The nanobody covered a patch of its target, a DUF3124 domain-containing protein from Oscillatoriales, made up of several strands, two loops and a neighboring helical stretch. Nothing here was measured: the structures and the effects on binding are all predictions.

Target sequence: MKQIFQCIFLTIAITLLWSCTSTQIIQQPLSQSSQDNNTAIAVNSPSAQETEIILTENLEIATGQTIYVPIYSHVYYANQQRIYNLSATLSIRNTDLTNSIIITAVKYYDTDGKLVKQYVQNPLKLGPLVSRDFYLEQKDTTGGSGANFLVEWVAEKQVNEPIVEAVMVGVSGSQAVAFSSSGKVIQNKIK

Starting nanobody: QVQLAESGGGLVQPGGSLRLSCSASGGSFILYNLGWYRQAPGKQRELVASIELGWYGGTNYADSVKGRFTISRDNVEKRVYLEMNNLKPEDTAVYYCNARLNGKNYWGQGTQVTVSS

Numbering runs sequentially along each chain, without an antibody scheme. Substitutions are always in the binder, and each design was compared with the baseline, meaning the best design up to that point.

The first design combined Gly27 to His in CDR1 with Gly54 to Tyr in CDR2. Gly27 had only grazed the target's Glu57, and Gly54 its Thr104 and Glu152. The binder was predicted to be much looser than the baseline, and no reliable pose emerged. A ring replacing glycine can crowd its neighbors or strain a turn, but this pair could not show which site was responsible.

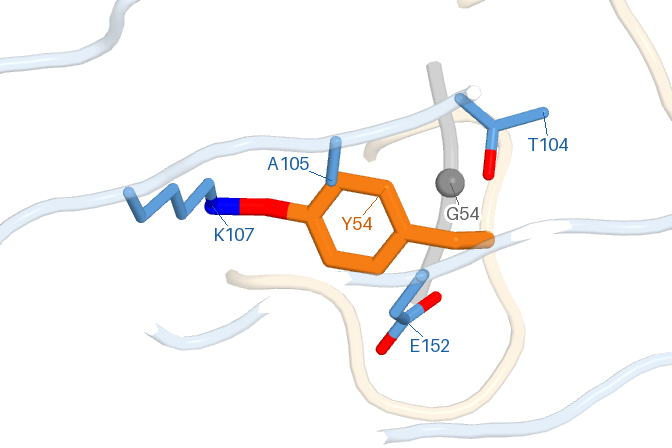
Gly54 to Tyr near target Thr104, Lys107 and Glu152, with the old side chain gray, the new one orange and target residues blue. These views use one predicted model apiece and draw its polar contacts as dashes; some don't hold up in repeat predictions, and the text doesn't count them.

Next came Gly27 to Asp alone, at the same light contact with target Glu57. In silico, affinity was about unchanged, so the baseline stayed. The aspartate lay against the target's Asn58, Leu59 and Glu60, and repulsion from Glu60 may have canceled the value of that added packing.

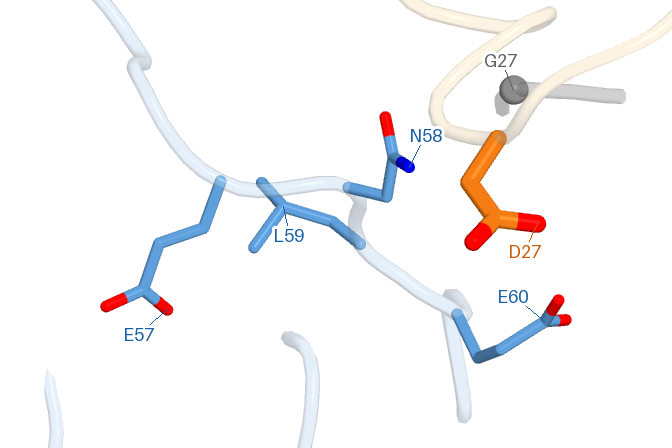
Gly27 to Asp beside the target loop from Glu57 to Glu60.

Tyr56 to Asp, in CDR2, replaced a residue that rested on target Thr66, hydrogen bonded to Gln187 and made backbone hydrogen bonds with Lys107 and Glu152. The prediction was favorable, and this became the baseline. Asp56 kept only the Lys107 bond and sat near the like charge of Glu152, while binder Leu31 picked up packing on target Ile102. Those contacts do not readily explain the gain, though the smaller residue may have let the loops settle better.

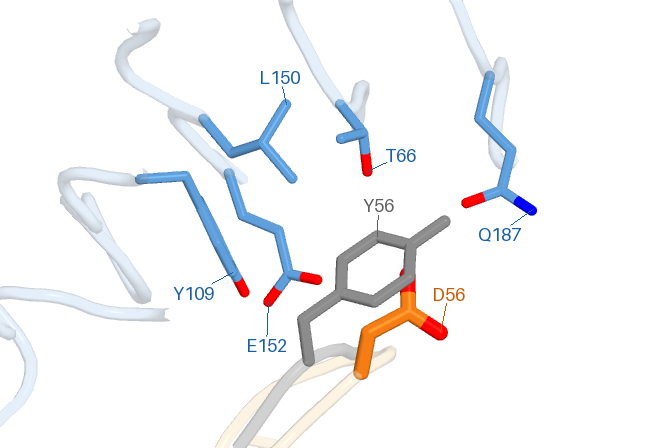
Tyr56 to Asp with target Thr66, Glu152 and Gln187.

Trp55 to Tyr in CDR2 was then paired with Asn102 to Asp in CDR3. The tryptophan had packed on target Glu152, Val154 and Lys189, and the asparagine on target Thr51 and Asn122. Per the model, the pair probably left affinity where it was, and neither was kept. Tyr55 lost Val154 and Asp102 lost its packing, but their backbone hydrogen bonds, to Glu152 and Asn122 respectively, survived and perhaps helped hold the pose.

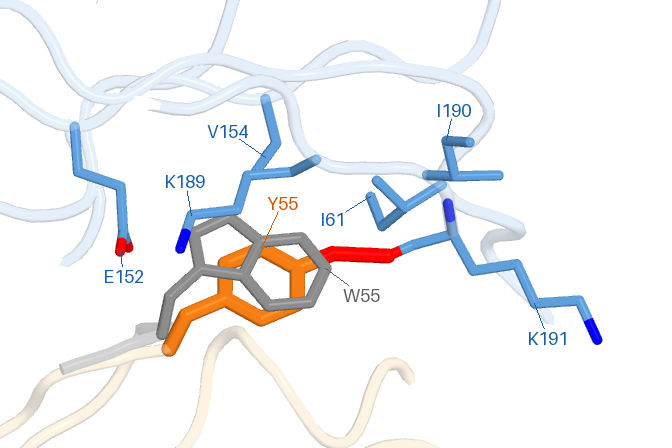
Trp55 to Tyr with target Glu152, Val154 and Lys189.

Another design joined Ser28 to Ala in CDR1 with Trp55 to Phe. Ser28 had touched target Leu59 and hydrogen bonded to its backbone, while Trp55 held the contacts just described. The binder came out likely tighter in the model, and both substitutions entered the baseline. Ala28 packed on target Leu59 and Ile61, and Phe55 preserved all the tryptophan's contacts. Binder Gly27 gained a backbone bond to target Glu57, while binder Lys104 left target Leu55. Both new side chains plausibly suited their greasy neighbors, but the credit could not be divided.

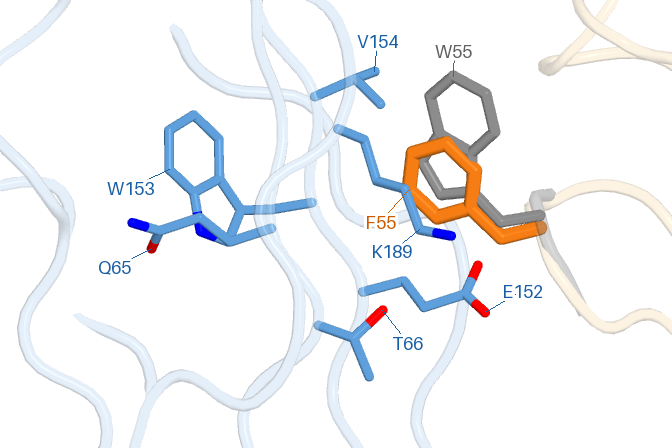
Trp55 to Phe with target Glu152, Val154 and Lys189.

Gly26 to Thr and Gly27 to Arg followed in CDR1, where Gly26 had brushed target Glu57 and Gly27 had bonded to its backbone. In silico, this made no real difference to affinity, and the baseline stood. Thr26 still hardly touched Glu57, and Arg27 gave up its bond to lie against target Glu60, without a salt bridge. New backbone bonds from binder Val2 to target Glu57 and binder Ala28 to target Leu59 suggested a rearrangement that roughly broke even.

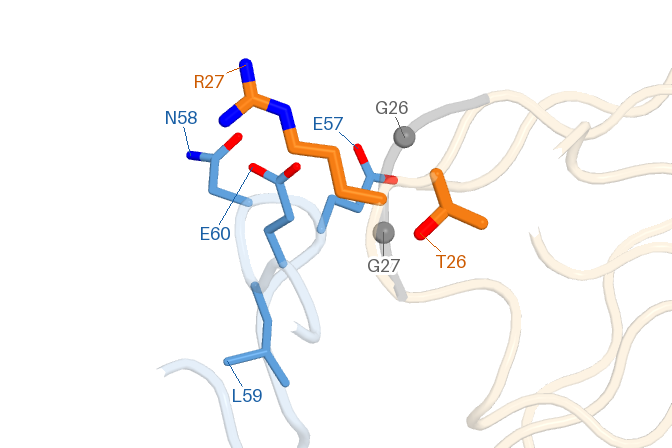
Gly26 to Thr and Gly27 to Arg along target Glu57 to Glu60.

Ala28 to Leu was tried together with Gly54 to Tyr. The alanine had packed on target Leu59 and Ile61, and the glycine had skimmed target Thr104 and Glu152. The prediction was strongly unfavorable, with no dependable pose, and the pair was dropped. Both designs carrying Tyr54 had now lost the pose, which suggested little room there, although it was never tested alone and Leu28 may also have been too large.

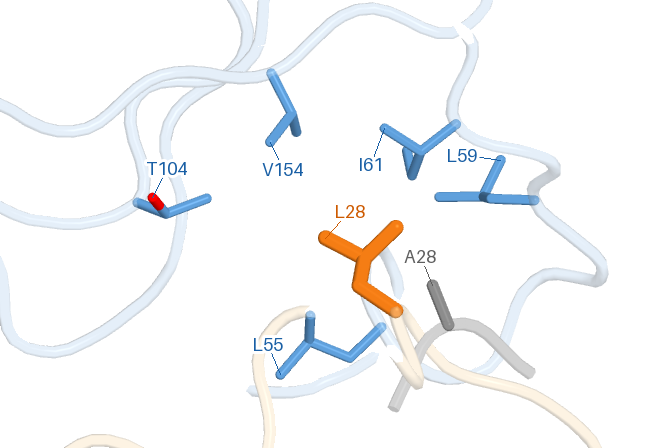
Ala28 to Leu near target Leu59, Ile61 and Val154.

Ile30 to Leu and Asn33 to Arg changed two other CDR1 positions. Ile30 had lightly touched target Ile61 and Val154, and Asn33 had hydrogen bonded to the backbone of target Gln121. Per the model, the pair probably lowered affinity, so it was not kept. Neither new residue held a steady contact. Arginine may have been too long to replace asparagine's short-range bond, though leucine's different branching could also have mattered.

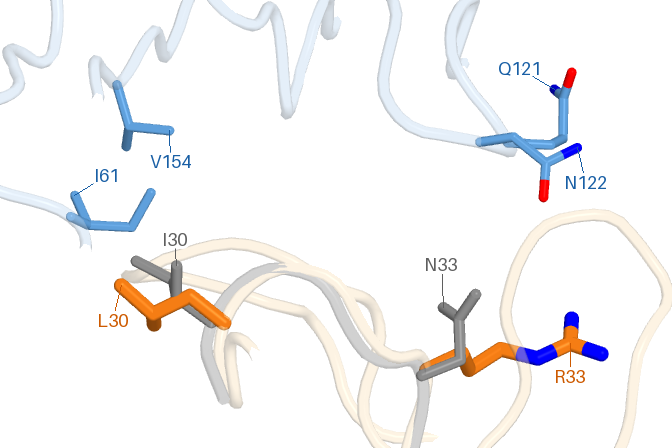
Ile30 to Leu and Asn33 to Arg with target Ile61, Gln121, Asn122 and Val154.

Gly26 to Thr then appeared alone, again replacing the glancing contact with target Glu57. This binder was predicted to be tighter and became the baseline. Thr26 itself made no lasting contact, but binder Gly27 switched its backbone bond from target Glu57 to Ile61, and binder Ile30 packed on target Ile61 and Val154. Threonine probably worked indirectly, by restricting the shape of CDR1. By comparison, Arg27 appeared to have erased this benefit in the earlier pairing.

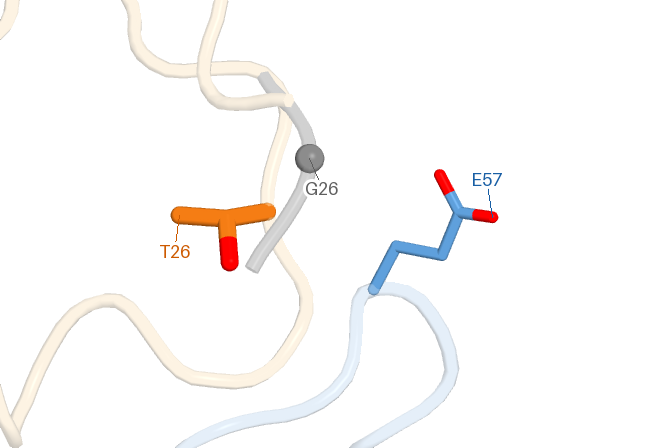
Gly26 to Thr near target Glu57.

Ile30 to Phe was combined with Leu53 to Ile in CDR2. Ile30 had packed on target Ile61, Val154 and Ile190, and Leu53 on target Thr104, Gln121 and Pro123. In silico, affinity fell sharply, and the baseline was retained. Both replacements kept most of their partners, and binder Gln1 gained a bond to target Glu57. However, binder Gly27 lost its bond to target Ile61, Leu31 left target Ile102, and Phe55 left target Gly64. Extra bulk or altered branching may have shifted both loops.

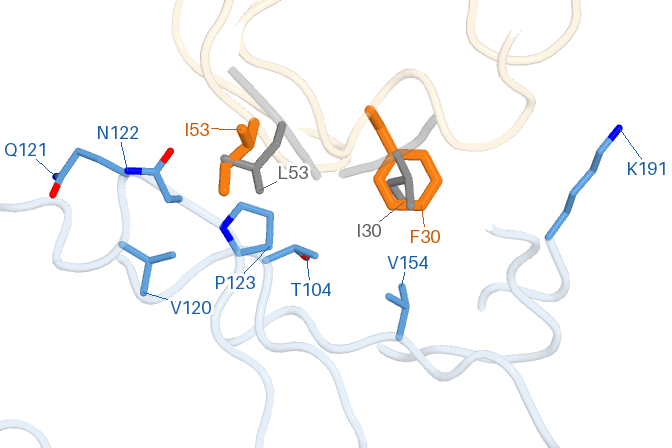
Ile30 to Phe and Leu53 to Ile with target Thr104, Gln121, Pro123 and Val154.

In CDR3, Asn102 to Phe came with Gly103 to Asp. Asn102 had offered a backbone hydrogen bond to target Asn122, and Gly103 no stable contact. The pair was predicted to be favorable and was carried forward. Phe102 kept the bond and packed on the target's Glu50, Ile53, Asn122 and Pro123, bridging helix and loop. Binder Leu53 reached target Asn122 and Tyr106 bonded to target Glu57, although binder Leu101 left target Leu55. Since Asp103 sat near the like-charged target Glu50, the ring seemed the likelier contributor, but neither substitution was isolated.

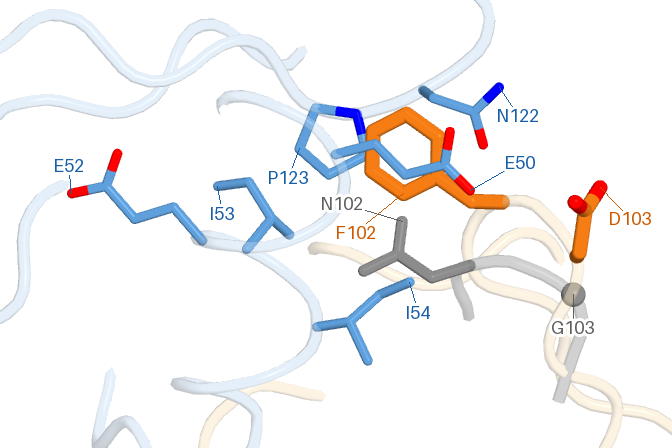
Asn102 to Phe and Gly103 to Asp with target Glu50, Ile53, Asn122 and Pro123.

Phe55 to Val and Phe102 to Leu replaced one ring lying on target Gly64, Glu152, Val154 and Lys189, and another spanning that helix and loop. Per the model, affinity probably dropped a great deal, and the design was discarded. It had no convincing pose. The smaller aliphatic side chains presumably could not cover the same surfaces, though either could have dominated the loss.

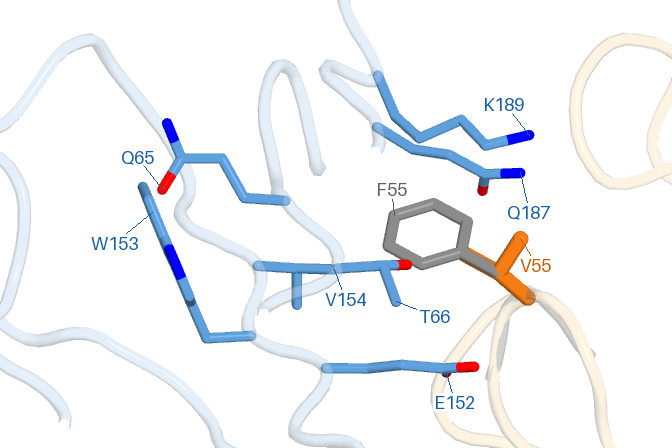
Phe55 to Val near target Glu152, Val154 and Lys189, with the variant laid onto the earlier design's pose.

Leu53 to Arg altered a residue packed on target Thr104, Asn122 and Pro123. The binder was expected to be looser than the baseline, which stayed. Arg53 kept Pro123 and hydrogen bonded to the backbone of target Gln121, but binder Asn33 lost its own bond there. Binder Asp56 also lost target Lys107, and Phe102 lost target Ile53. The long, charged side chain apparently displaced an existing bond while sacrificing packing.

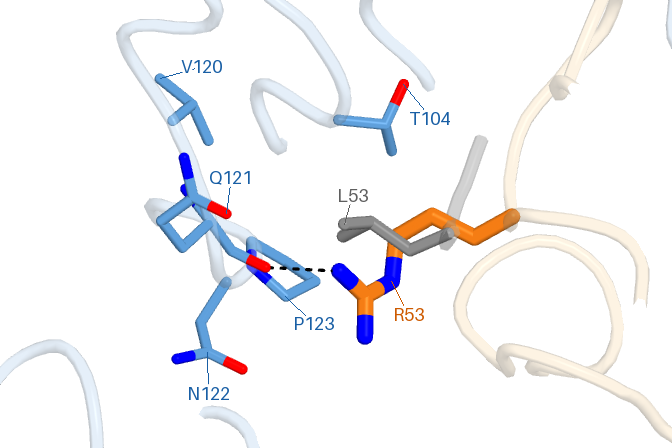
Leu53 to Arg with target Thr104, Gln121, Asn122 and Pro123.

Tyr32 to Asn, in CDR1, replaced a residue hydrogen bonded to target Glu57. In silico, this greatly weakened affinity, and it was not adopted. No trustworthy pose remained. Asparagine can donate hydrogen bonds too, but it probably lacked the reach, and the ring may also have supported the loop.

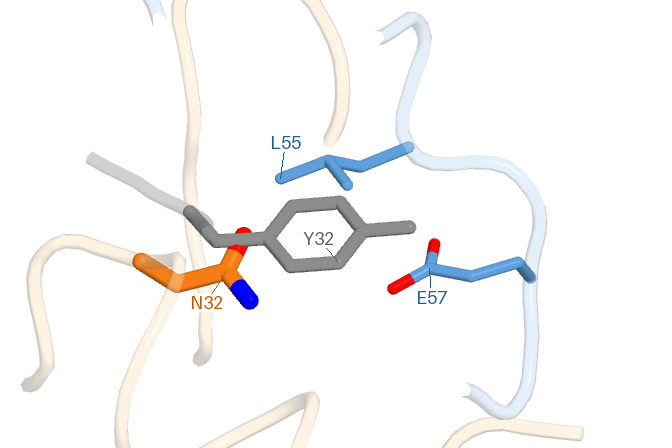
Tyr32 to Asn near target Leu55 and Glu57.

Tyr32 to Trp was paired with Phe102 to Ser, at the Glu57 bond and the contact bridging the target's helix and loop. The prediction was unfavorable, leaving the baseline unchanged. Trp32 packed on target Leu55 instead of bonding to Glu57, and Ser102 kept only the backbone bond to target Asn122. Binder Gly27 lost target Ile61, and Ile30 lost both Ile61 and Val154. Reduced CDR3 packing and a shifted CDR1 could each have contributed.

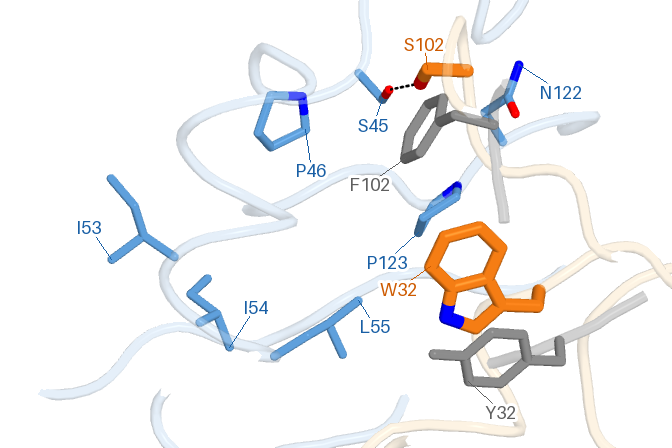
Tyr32 to Trp and Phe102 to Ser with target Ile53, Leu55, Asn122 and Pro123.

The best design overall therefore carried Gly26 to Thr, Ser28 to Ala, Trp55 to Phe, Tyr56 to Asp, Asn102 to Phe and Gly103 to Asp. It was predicted to bind far better than the start, with a confidently modeled interface.

Final nanobody: QVQLAESGGGLVQPGGSLRLSCSASTGAFILYNLGWYRQAPGKQRELVASIELGFDGGTNYADSVKGRFTISRDNVEKRVYLEMNNLKPEDTAVYYCNARLFDKNYWGQGTQVTVSS

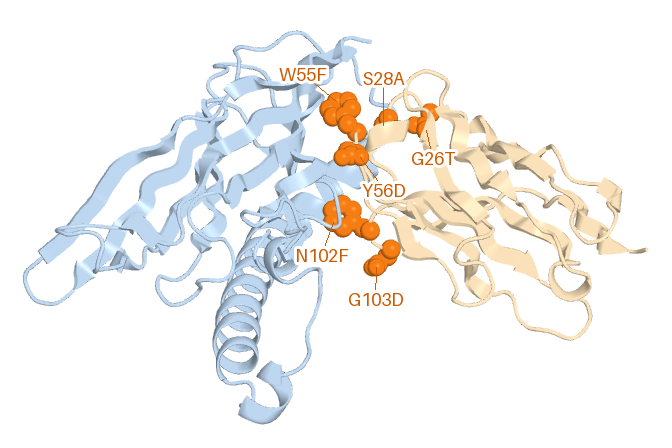
The final complex, with the target pale blue, the binder pale orange and side chains that differ from the start as orange spheres.

For this target, the predictions favored aromatic rings at binder position 55, over target Glu152, Val154 and Lys189, and at position 102, between target Ile53 and Pro123, with phenylalanine at both in the best design. Between them, they favored keeping binder Leu53 on target Thr104 and Pro123, and the short, polar Asn33 on the backbone of target Gln121. In CDR1, Tyr32 supplied the reach to target Glu57, while Thr26, Gly27, a small Ala28 and Ile30 fitted the loop along target Leu59 and Ile61. Aspartate was preferred to tyrosine at binder position 56, for unclear reasons.

The predictions argued against arginine at binder position 53 and asparagine at 32. Less certainly, because the substitutions came in pairs, they also disfavored bulk at 54, reshaping the side chain at 30, and giving up the rings at 55 and 102. Charged residues at 27 brought no predicted gain, despite the acidic target loop beside them.